Client: A leucine on a target loop stands out at this site, with the binder's hydrophobic side chains gathered around it. The target is a DUF1579 domain-containing protein from Actinomycetes, and the binder is a 77-residue minibinder.

Target sequence: MDDQLRHLNALVGEWETDGAHPLLPGEDIRGRATFEWLDGERFLIQRAHYDHPAIPDAVAVIGVTDGRLAMHYFDSRGVHRVYEVSAGPGKWEFRREDPDLAQQFTGTFSDDGTTLTTRGRMSRNGEDWEDDLTLTYRRTAV

Starting binder: MDELEKIMKETLYEFIYNYHSSPDPGSGSSKVVFLRFLYKSLKEKKPELIEGLTEKDVESLFGLSFDEVLEKLKSNR

Computed backbone of the complex, before any changes:
């Protein structure tokens, strides 16, 4: 298993999520997520659900494609995106470059691995960046 | 919730939900782009609520909270 793939093990399991969006001040975006390996441990499957009408549900497949670690993301809007993934000790990041909308999500784990906080950043012109969705994941089951 | 507040909230949720797949958002922050979208939605659905206001007039409210935007637009009517 690639060292980056091995670091994805920190994501495996079931999580309750709480989120915030800069355009929705004071609104709590609750949800849940699961990460589980497909048999063979080459691809990690993420499923996400949000109890908020403004945030789409999503499924992602994370693994090595075309020689690089990537996330293929699909959501309830019918949107498909491919993100470049970087994983390391206590760290999980995914990003994509796009002239109309660039995105970067950076995640850090608590010391005991039971909490993961991700912060999204986005840019419509590649130069001016603003906050996107922020999520806190808390493990619910082992 | 009054009619304008309901329209603004529904427009905001629709904007956020579709924002990452919307064409040509133009320059400015997400709040400016939302206000541009709100103006266009109100012009189509309830033009009386923005009578006498231009797209730029509404976009210029980007420095206000959404509650303050609501109060500004209510006082226009």
């Amino acid at each position: 298993m690639d060292d980056q793939l091995r670091h994805l093990n920190a994501l495996v399991g079931e999580w309750e999520t709480d989120g915030a969006h800069p355009l929705l001040p004071g609104e709590d975006i609750r949800g849940r997520a699961t990460f589980e390996w497909l048999d063979g441990e080459r691809f990690l499957i993420q499923r996400a659900h949000y109890d908020h009408p403004a945030i789409p549900d999503a499924v992602a497949v994370i693994g090595v494609t075309d020689g690089r670690l990537a996330m293929h993301y699909f959501d309830s809007r019918g949107v498909h995106r491919v993100y470049e993934v970087s994983a390391g000790p206590g760290k999980w990041e995914f990003r994509r470059e796009d002239p109309d909308l660039a995105q970067q999500f950076t995640g850090t784990f608590s010391d005991d691995g039971t909490t993961l906080t991700t912060r999204g950043r986005m840019s419509r012109n590649g130069e001016d960046w603003e906050d996107d969705l922020t999520l806190t994941y808390r493990r619910t089951a082992v | 919730m009054d009619e304008l507040e309901k329209i603004m909230k529904e427009t905001l949720y629709e904007f956020i939900y579709n924002y990452h797949s919307s064409p040509d958002p133009g320059s400015g922050s997400s709040k400016v782009v939302f206000l541009r979208f709100l103006y266009k939605s109100l012009k189509e659905k309830k033009p009386e609520l923005i009578e006498g206001l231009t797209e730029k007039d509404v976009e210029s409210l980007f420095g206000l909270s959404f509650d303050e935007v609501l109060e500004k637009l209510k006082s226009n009517r």

Consultant: That is the target's Leu23, and binder helix 1 lies against it and target Leu24 and Ala54. All structures and binding effects here are computed rather than measured.

Client: Does the binder bind the target better with Leu12Ala and Tyr19Glu?

Consultant: Yes, it is predicted to bind better, and this variant becomes the running best. Ala12 only grazes target Leu23 and Leu24, where leucine packed. Position 19 leaves target Met122 and Arg124 for a salt bridge with Arg81 and contact with Leu101, while binder Tyr17 loses its hydrogen bond to target Ser76. An acid plausibly suits this arginine-rich patch, though neither mutation is tested alone.

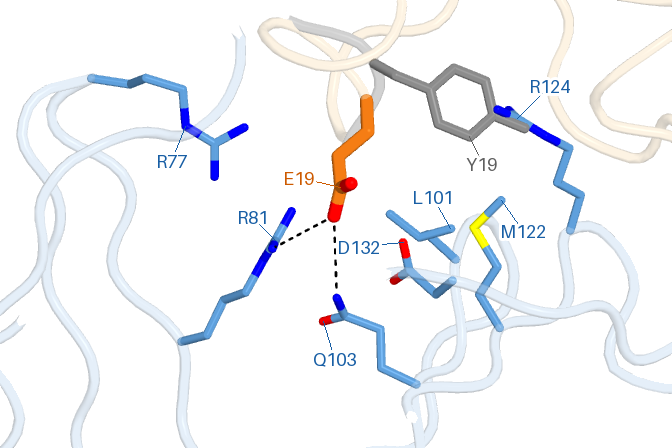
Tyr19Glu, old side chain gray and new orange, with target residues including Arg81, Leu101 and Arg124 in blue. In every panel, a dashed line is a polar contact in that particular model; the text follows the consensus of the predictions, so the two can differ.

Client: Is the interaction likely to be reinforced by Val69Ile?

Consultant: Yes, likely reinforced, so it is kept. Neither side chain at this helix 4 position steadily touches the target, so the contacts don't explain the gain.

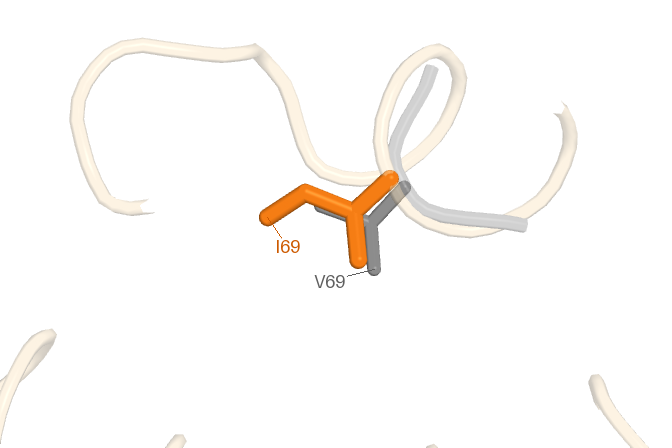
Val69Ile, with no target residue close enough to draw.

Client: Is Gly28Val beneficial, detrimental or neutral?

Consultant: Detrimental in the prediction, so glycine stays. This loop glycine brushes target Arg124, Asn125, Asp128 and Glu130, whereas valine brushes only Arg124. Such faint contacts offer little explanation.

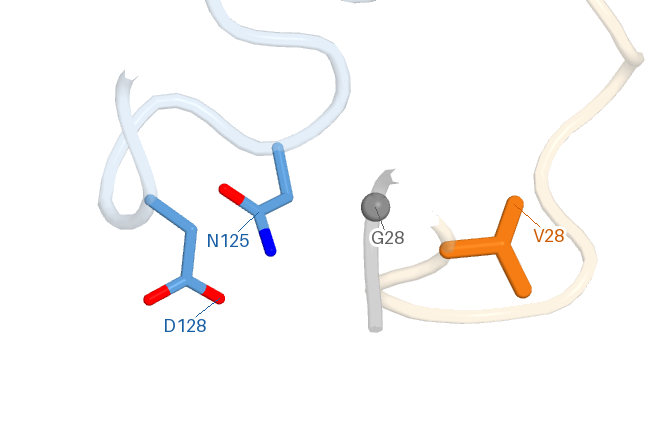
Gly28Val beside target Asn125 and Asp128.

Client: Does it bind better with Tyr13Val and Phe66His?

Consultant: Yes, modelled binding improves, and both are carried forward. Val13 retains tyrosine's packing against target Leu24, Pro53 and Ala54 but gives up His52 and a hydrogen bond to Glu27. His66 keeps target Pro25 and releases Leu23, while binder Ala12 settles onto target Leu23 and Leu24. Helix 1 may sit more snugly, but the credit belongs to the pair.

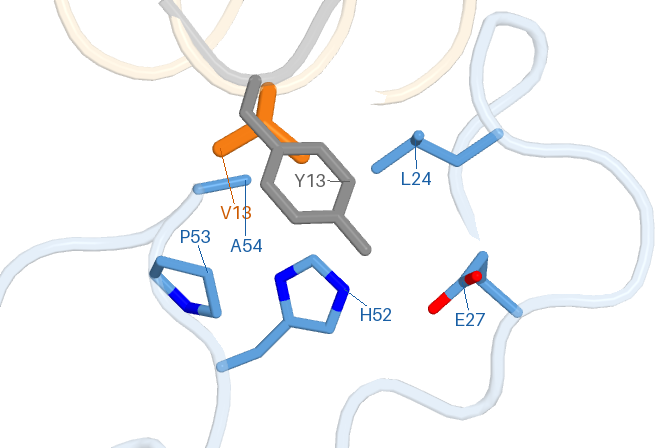
Tyr13Val with target Leu24, Glu27, His52, Pro53 and Ala54.

Client: Is His20Gly likely to reinforce the interaction?

Consultant: No, it is likely left as is, and the running best stands. Either residue hydrogen-bonds to target Arg124 through the backbone, which suggests the side chain is dispensable. Binder Glu19 adds a backbone hydrogen bond to that arginine without evident benefit.

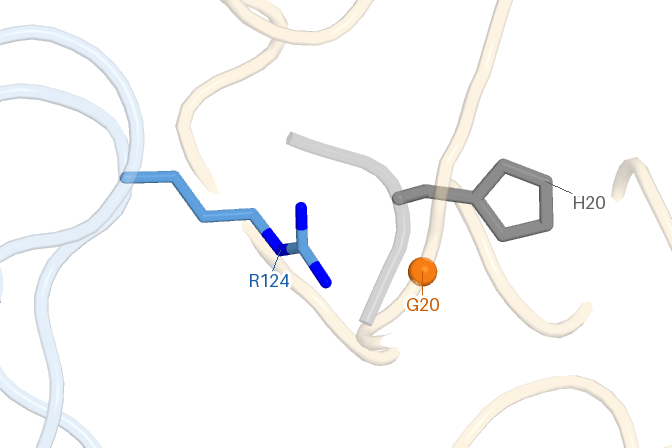
His20Gly beside target Arg124.

Client: How would you label His20Gly, Val33Leu and Phe37Asp together?

Consultant: Beneficial, as computed, and all three join the running best. In helix 2, the longer Leu33 rests against target Arg124, which valine hardly reached. Gly20 now only skims that arginine, and position 37 has no steady contact either way. Binder Glu19 gains packing against target Arg77 and a backbone hydrogen bond to Arg124. Since His20Gly alone is neutral, the helix 2 mutations probably contribute, in unknown shares.

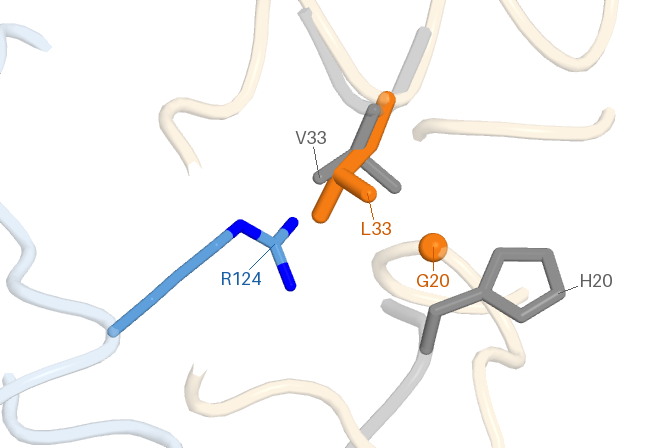
His20Gly and Val33Leu around target Arg124.

Client: Does it bind better with Lys9Asn, Tyr17Val and Ser30Pro?

Consultant: No, predicted binding is far worse, and the variant is dropped. In the running best, Lys9 forms a salt bridge with target Glu27, Tyr17 lies against target Ala54, Pro56 and Arg77, and Ser30 hydrogen-bonds to target Arg124 and Glu130. The variant cannot be placed reliably on the target. Removing a charge, a ring and hydrogen-bond donors together may cost too many anchors.

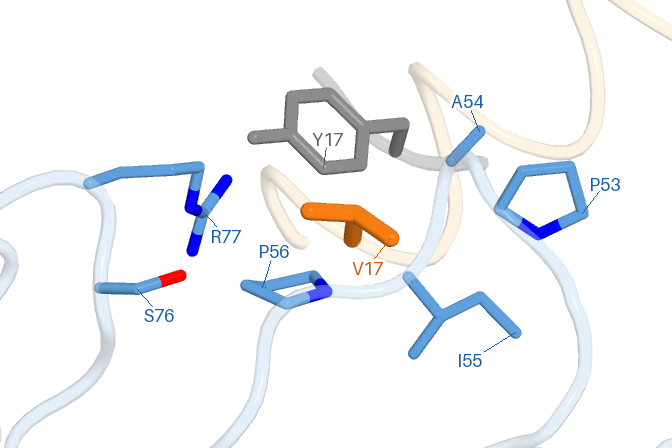
Tyr17Val with target residues including Ala54, Pro56 and Arg77.

Client: Are Val13Arg and Phe34Tyr likely to reinforce the interaction?

Consultant: No, they likely undermine it severely, so neither is kept. Arg13 abandons target Pro53 and Ala54, touches His52 and pairs with Glu27, while binder Lys9 loses its own bridge to that glutamate. Position 34 contacts target Leu23 with either ring. Arginine may merely displace an existing salt bridge at the cost of packing, although the new hydroxyl near a leucine could also hurt.

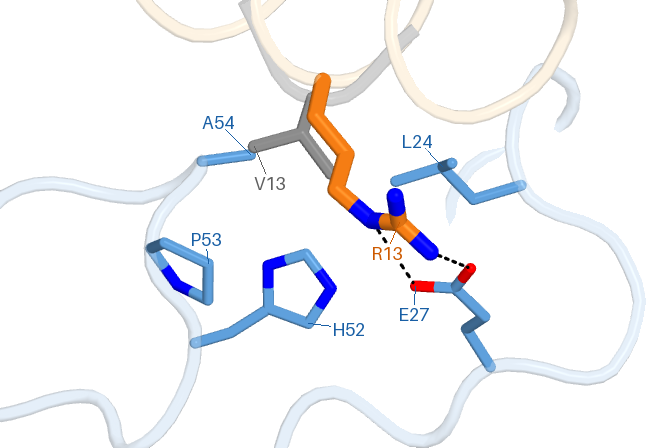
Val13Arg with target Leu24, Glu27, His52, Pro53 and Ala54.

Client: Which label fits Glu19Ile, Ser29Asp and Leu33Lys?

Consultant: Strongly detrimental, by prediction, and they are discarded. Ile19 touches target Met122 but cannot replace glutamate's salt bridges to Arg77 and Arg81. Asp29 brings a negative charge near target Glu130. Lys33 loses leucine's hold on target Arg124, and binder Ser30 loses its hydrogen bond there. Each mutation plausibly worsens the charge match.

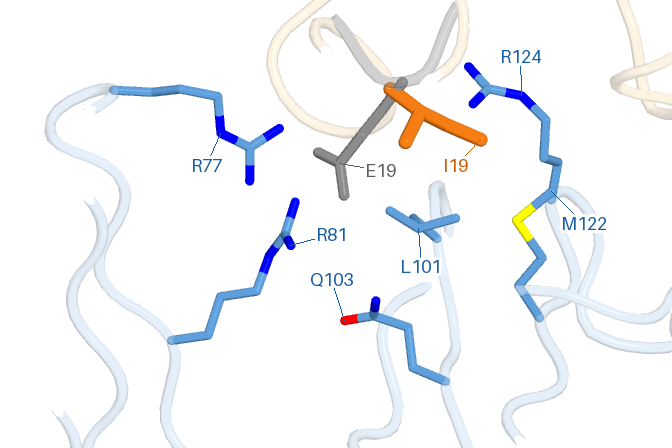
Glu19Ile with target residues including Arg77, Arg81 and Met122.

Client: Is binding better with Glu19Trp, Pro25Lys and His66Tyr?

Consultant: No, it is expected to be far worse, so the running best holds. Trp19 lies against target Leu101, Met122 and Arg124 but forfeits the arginine salt bridges. Binder Lys25 gains a bridge to target Asp100, and Tyr66 stays on target Pro25. Losing the acid is my main suspect, though it is not isolated.

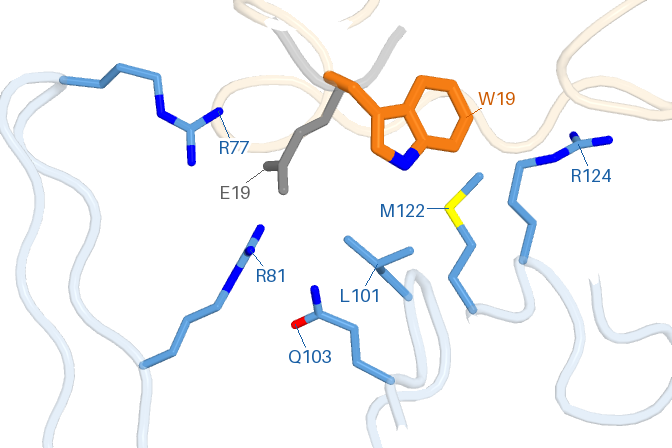
Glu19Trp with target residues including Leu101, Met122 and Arg124.

Client: Would Pro25Lys and Val32Ile reinforce the interaction?

Consultant: No, it is likely unchanged, and neither is adopted. Lys25 only grazes target Asp100 and Arg124, where proline had no steady contact, and position 32 stays off the interface.

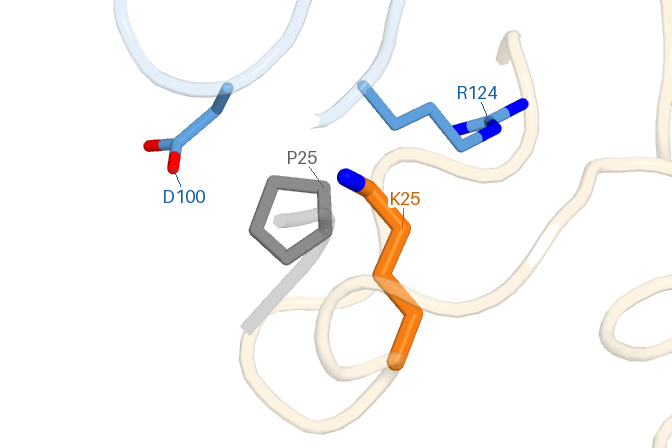
Pro25Lys near target Asp100 and Arg124, with the old binder laid onto the new pose.

Client: Are Glu10Asp and Ser27Gly beneficial, detrimental or neutral?

Consultant: Neutral in the prediction, and they are left out. That fits positions with no lasting target contact before or after.

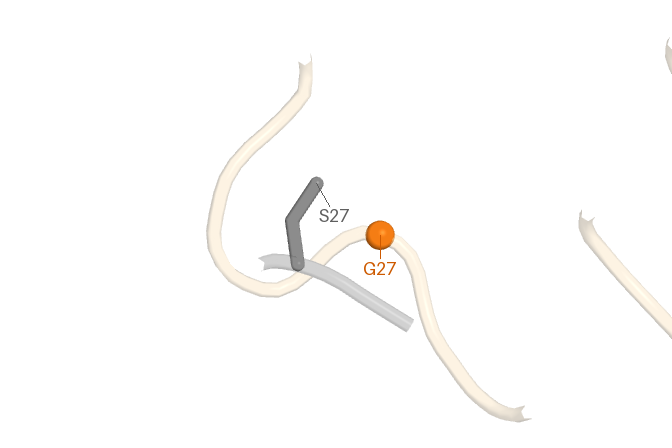
Ser27Gly, with no target residue near enough to show.

Client: Does it bind better with Val13Tyr, Pro25Lys and Lys40Tyr?

Consultant: No, computed binding is about the same, so nothing is carried forward. Tyr13 regains target His52 and the hydrogen bond to Glu27, but binder Ala12 loses its packing against target Leu23 and Leu24, perhaps an even trade. Lys25 touches target Asp100, binder Lys31 meets target Leu23, and position 40 makes no steady contact.

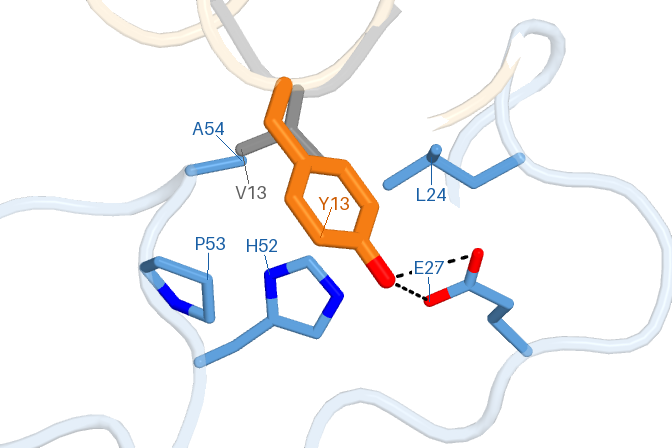
Val13Tyr with target Leu24, Glu27, His52, Pro53 and Ala54.

Client: Is the interaction likely to be reinforced by Lys9Thr, Tyr17Phe and Leu33Lys?

Consultant: No, likely undermined by a large margin, and the variant is set aside. Thr9 loses the salt bridge to target Glu27. The binder shifts, with Phe17 moving from target Ala54 and Pro56 to Ile29, Tyr50, Ile55 and Leu133. Binder Val13 slips off target Pro53, and binder Ile16 off target Leu23 and Ala54, though Lys33 still touches target Arg124. The new hydrophobic contacts apparently cannot make up for unseating helix 1.

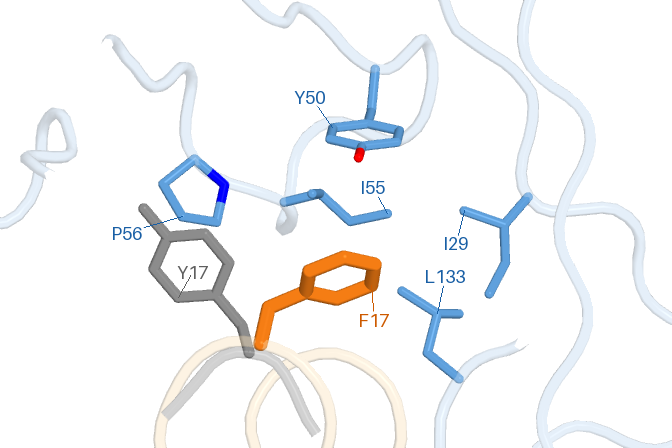
Tyr17Phe near target Ile29, Tyr50, Ile55 and Leu133, with the old binder laid onto the new pose.

Client: What label do Ile16Tyr and Glu19His get?

Consultant: Strongly detrimental, as modelled, so both are rejected. Ile16 nestles among target His21, Leu23, Leu24 and Ala54, and Glu19 pairs with target Arg77 and Arg81. No dependable arrangement emerges for the variant. Tyrosine may be too bulky for that hollow, and histidine lacks the negative charge.

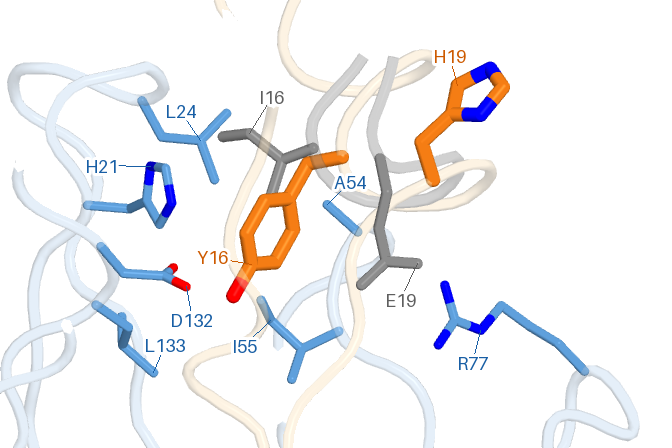
Ile16Tyr and Glu19His with target residues including His21, Leu24, Ala54 and Arg77.

Client: Does it bind better with Gly28Val and Phe62Tyr?

Consultant: No, predicted binding is about the same, and the running best stays. Position 28 skims target Arg124 either way, and position 62 has no steady contact. Gly28Val alone hurts the earlier design, so its cost seems to depend on the surrounding sequence.

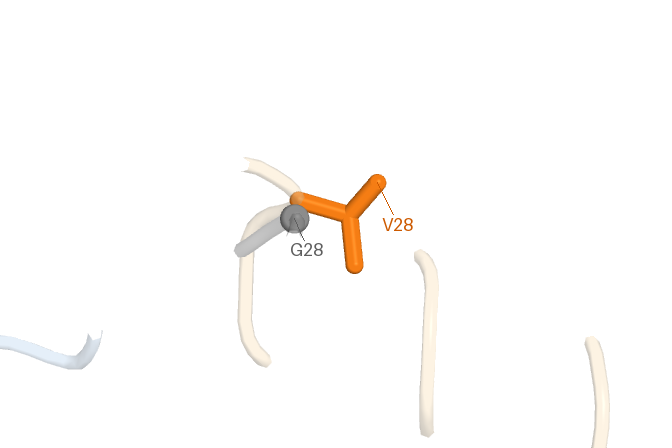
Gly28Val, with no target residue within drawing range.

Client: Which design is best overall?

Consultant: The one carrying Leu12Ala, Tyr13Val, Tyr19Glu, His20Gly, Val33Leu, Phe37Asp, Phe66His and Val69Ile. It is predicted to bind far better than the start, with a confidently modelled interface.

Final binder: MDELEKIMKETAVEFIYNEGSSPDPGSGSSKVLFLRDLYKSLKEKKPELIEGLTEKDVESLFGLSHDEILEKLKSNR

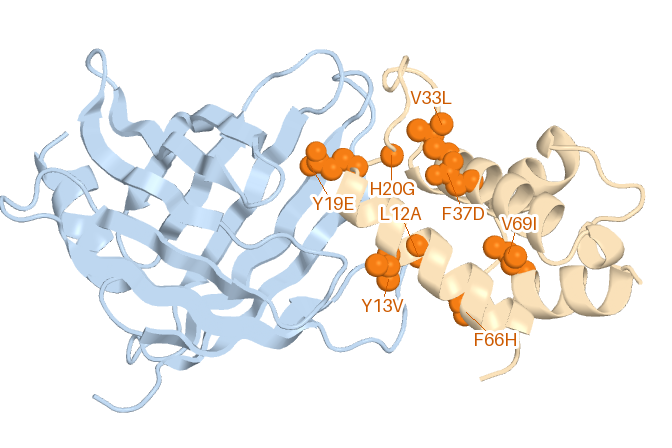
The final complex, with the target pale blue, the binder pale orange and the mutated side chains as orange spheres.

Client: What does this target want from a binder?

Consultant: The predictions favor compact hydrophobic side chains, Ala12, Val13 and Ile16, against the target's Leu23, Leu24 and Ala54 patch, flanked by binder Phe15 and Phe34, with His66 on target Pro25. They favor Tyr17 lying across target Pro56 and Arg77, its backbone bonded to target Ala54.

Around that core they favor matched polar partners: Glu19 for target Arg77 and Arg81, Lys9 for target Glu27, and Ser30 for target Glu130 and Arg124, with Leu33 packed along that arginine. The warnings come from combined mutations, so individual blame is uncertain, but the predictions argue against losing the acid at binder position 19, adding bulk at 16, replacing Tyr17, or placing arginine at 13, lysine at 33 or an acid beside target Glu130.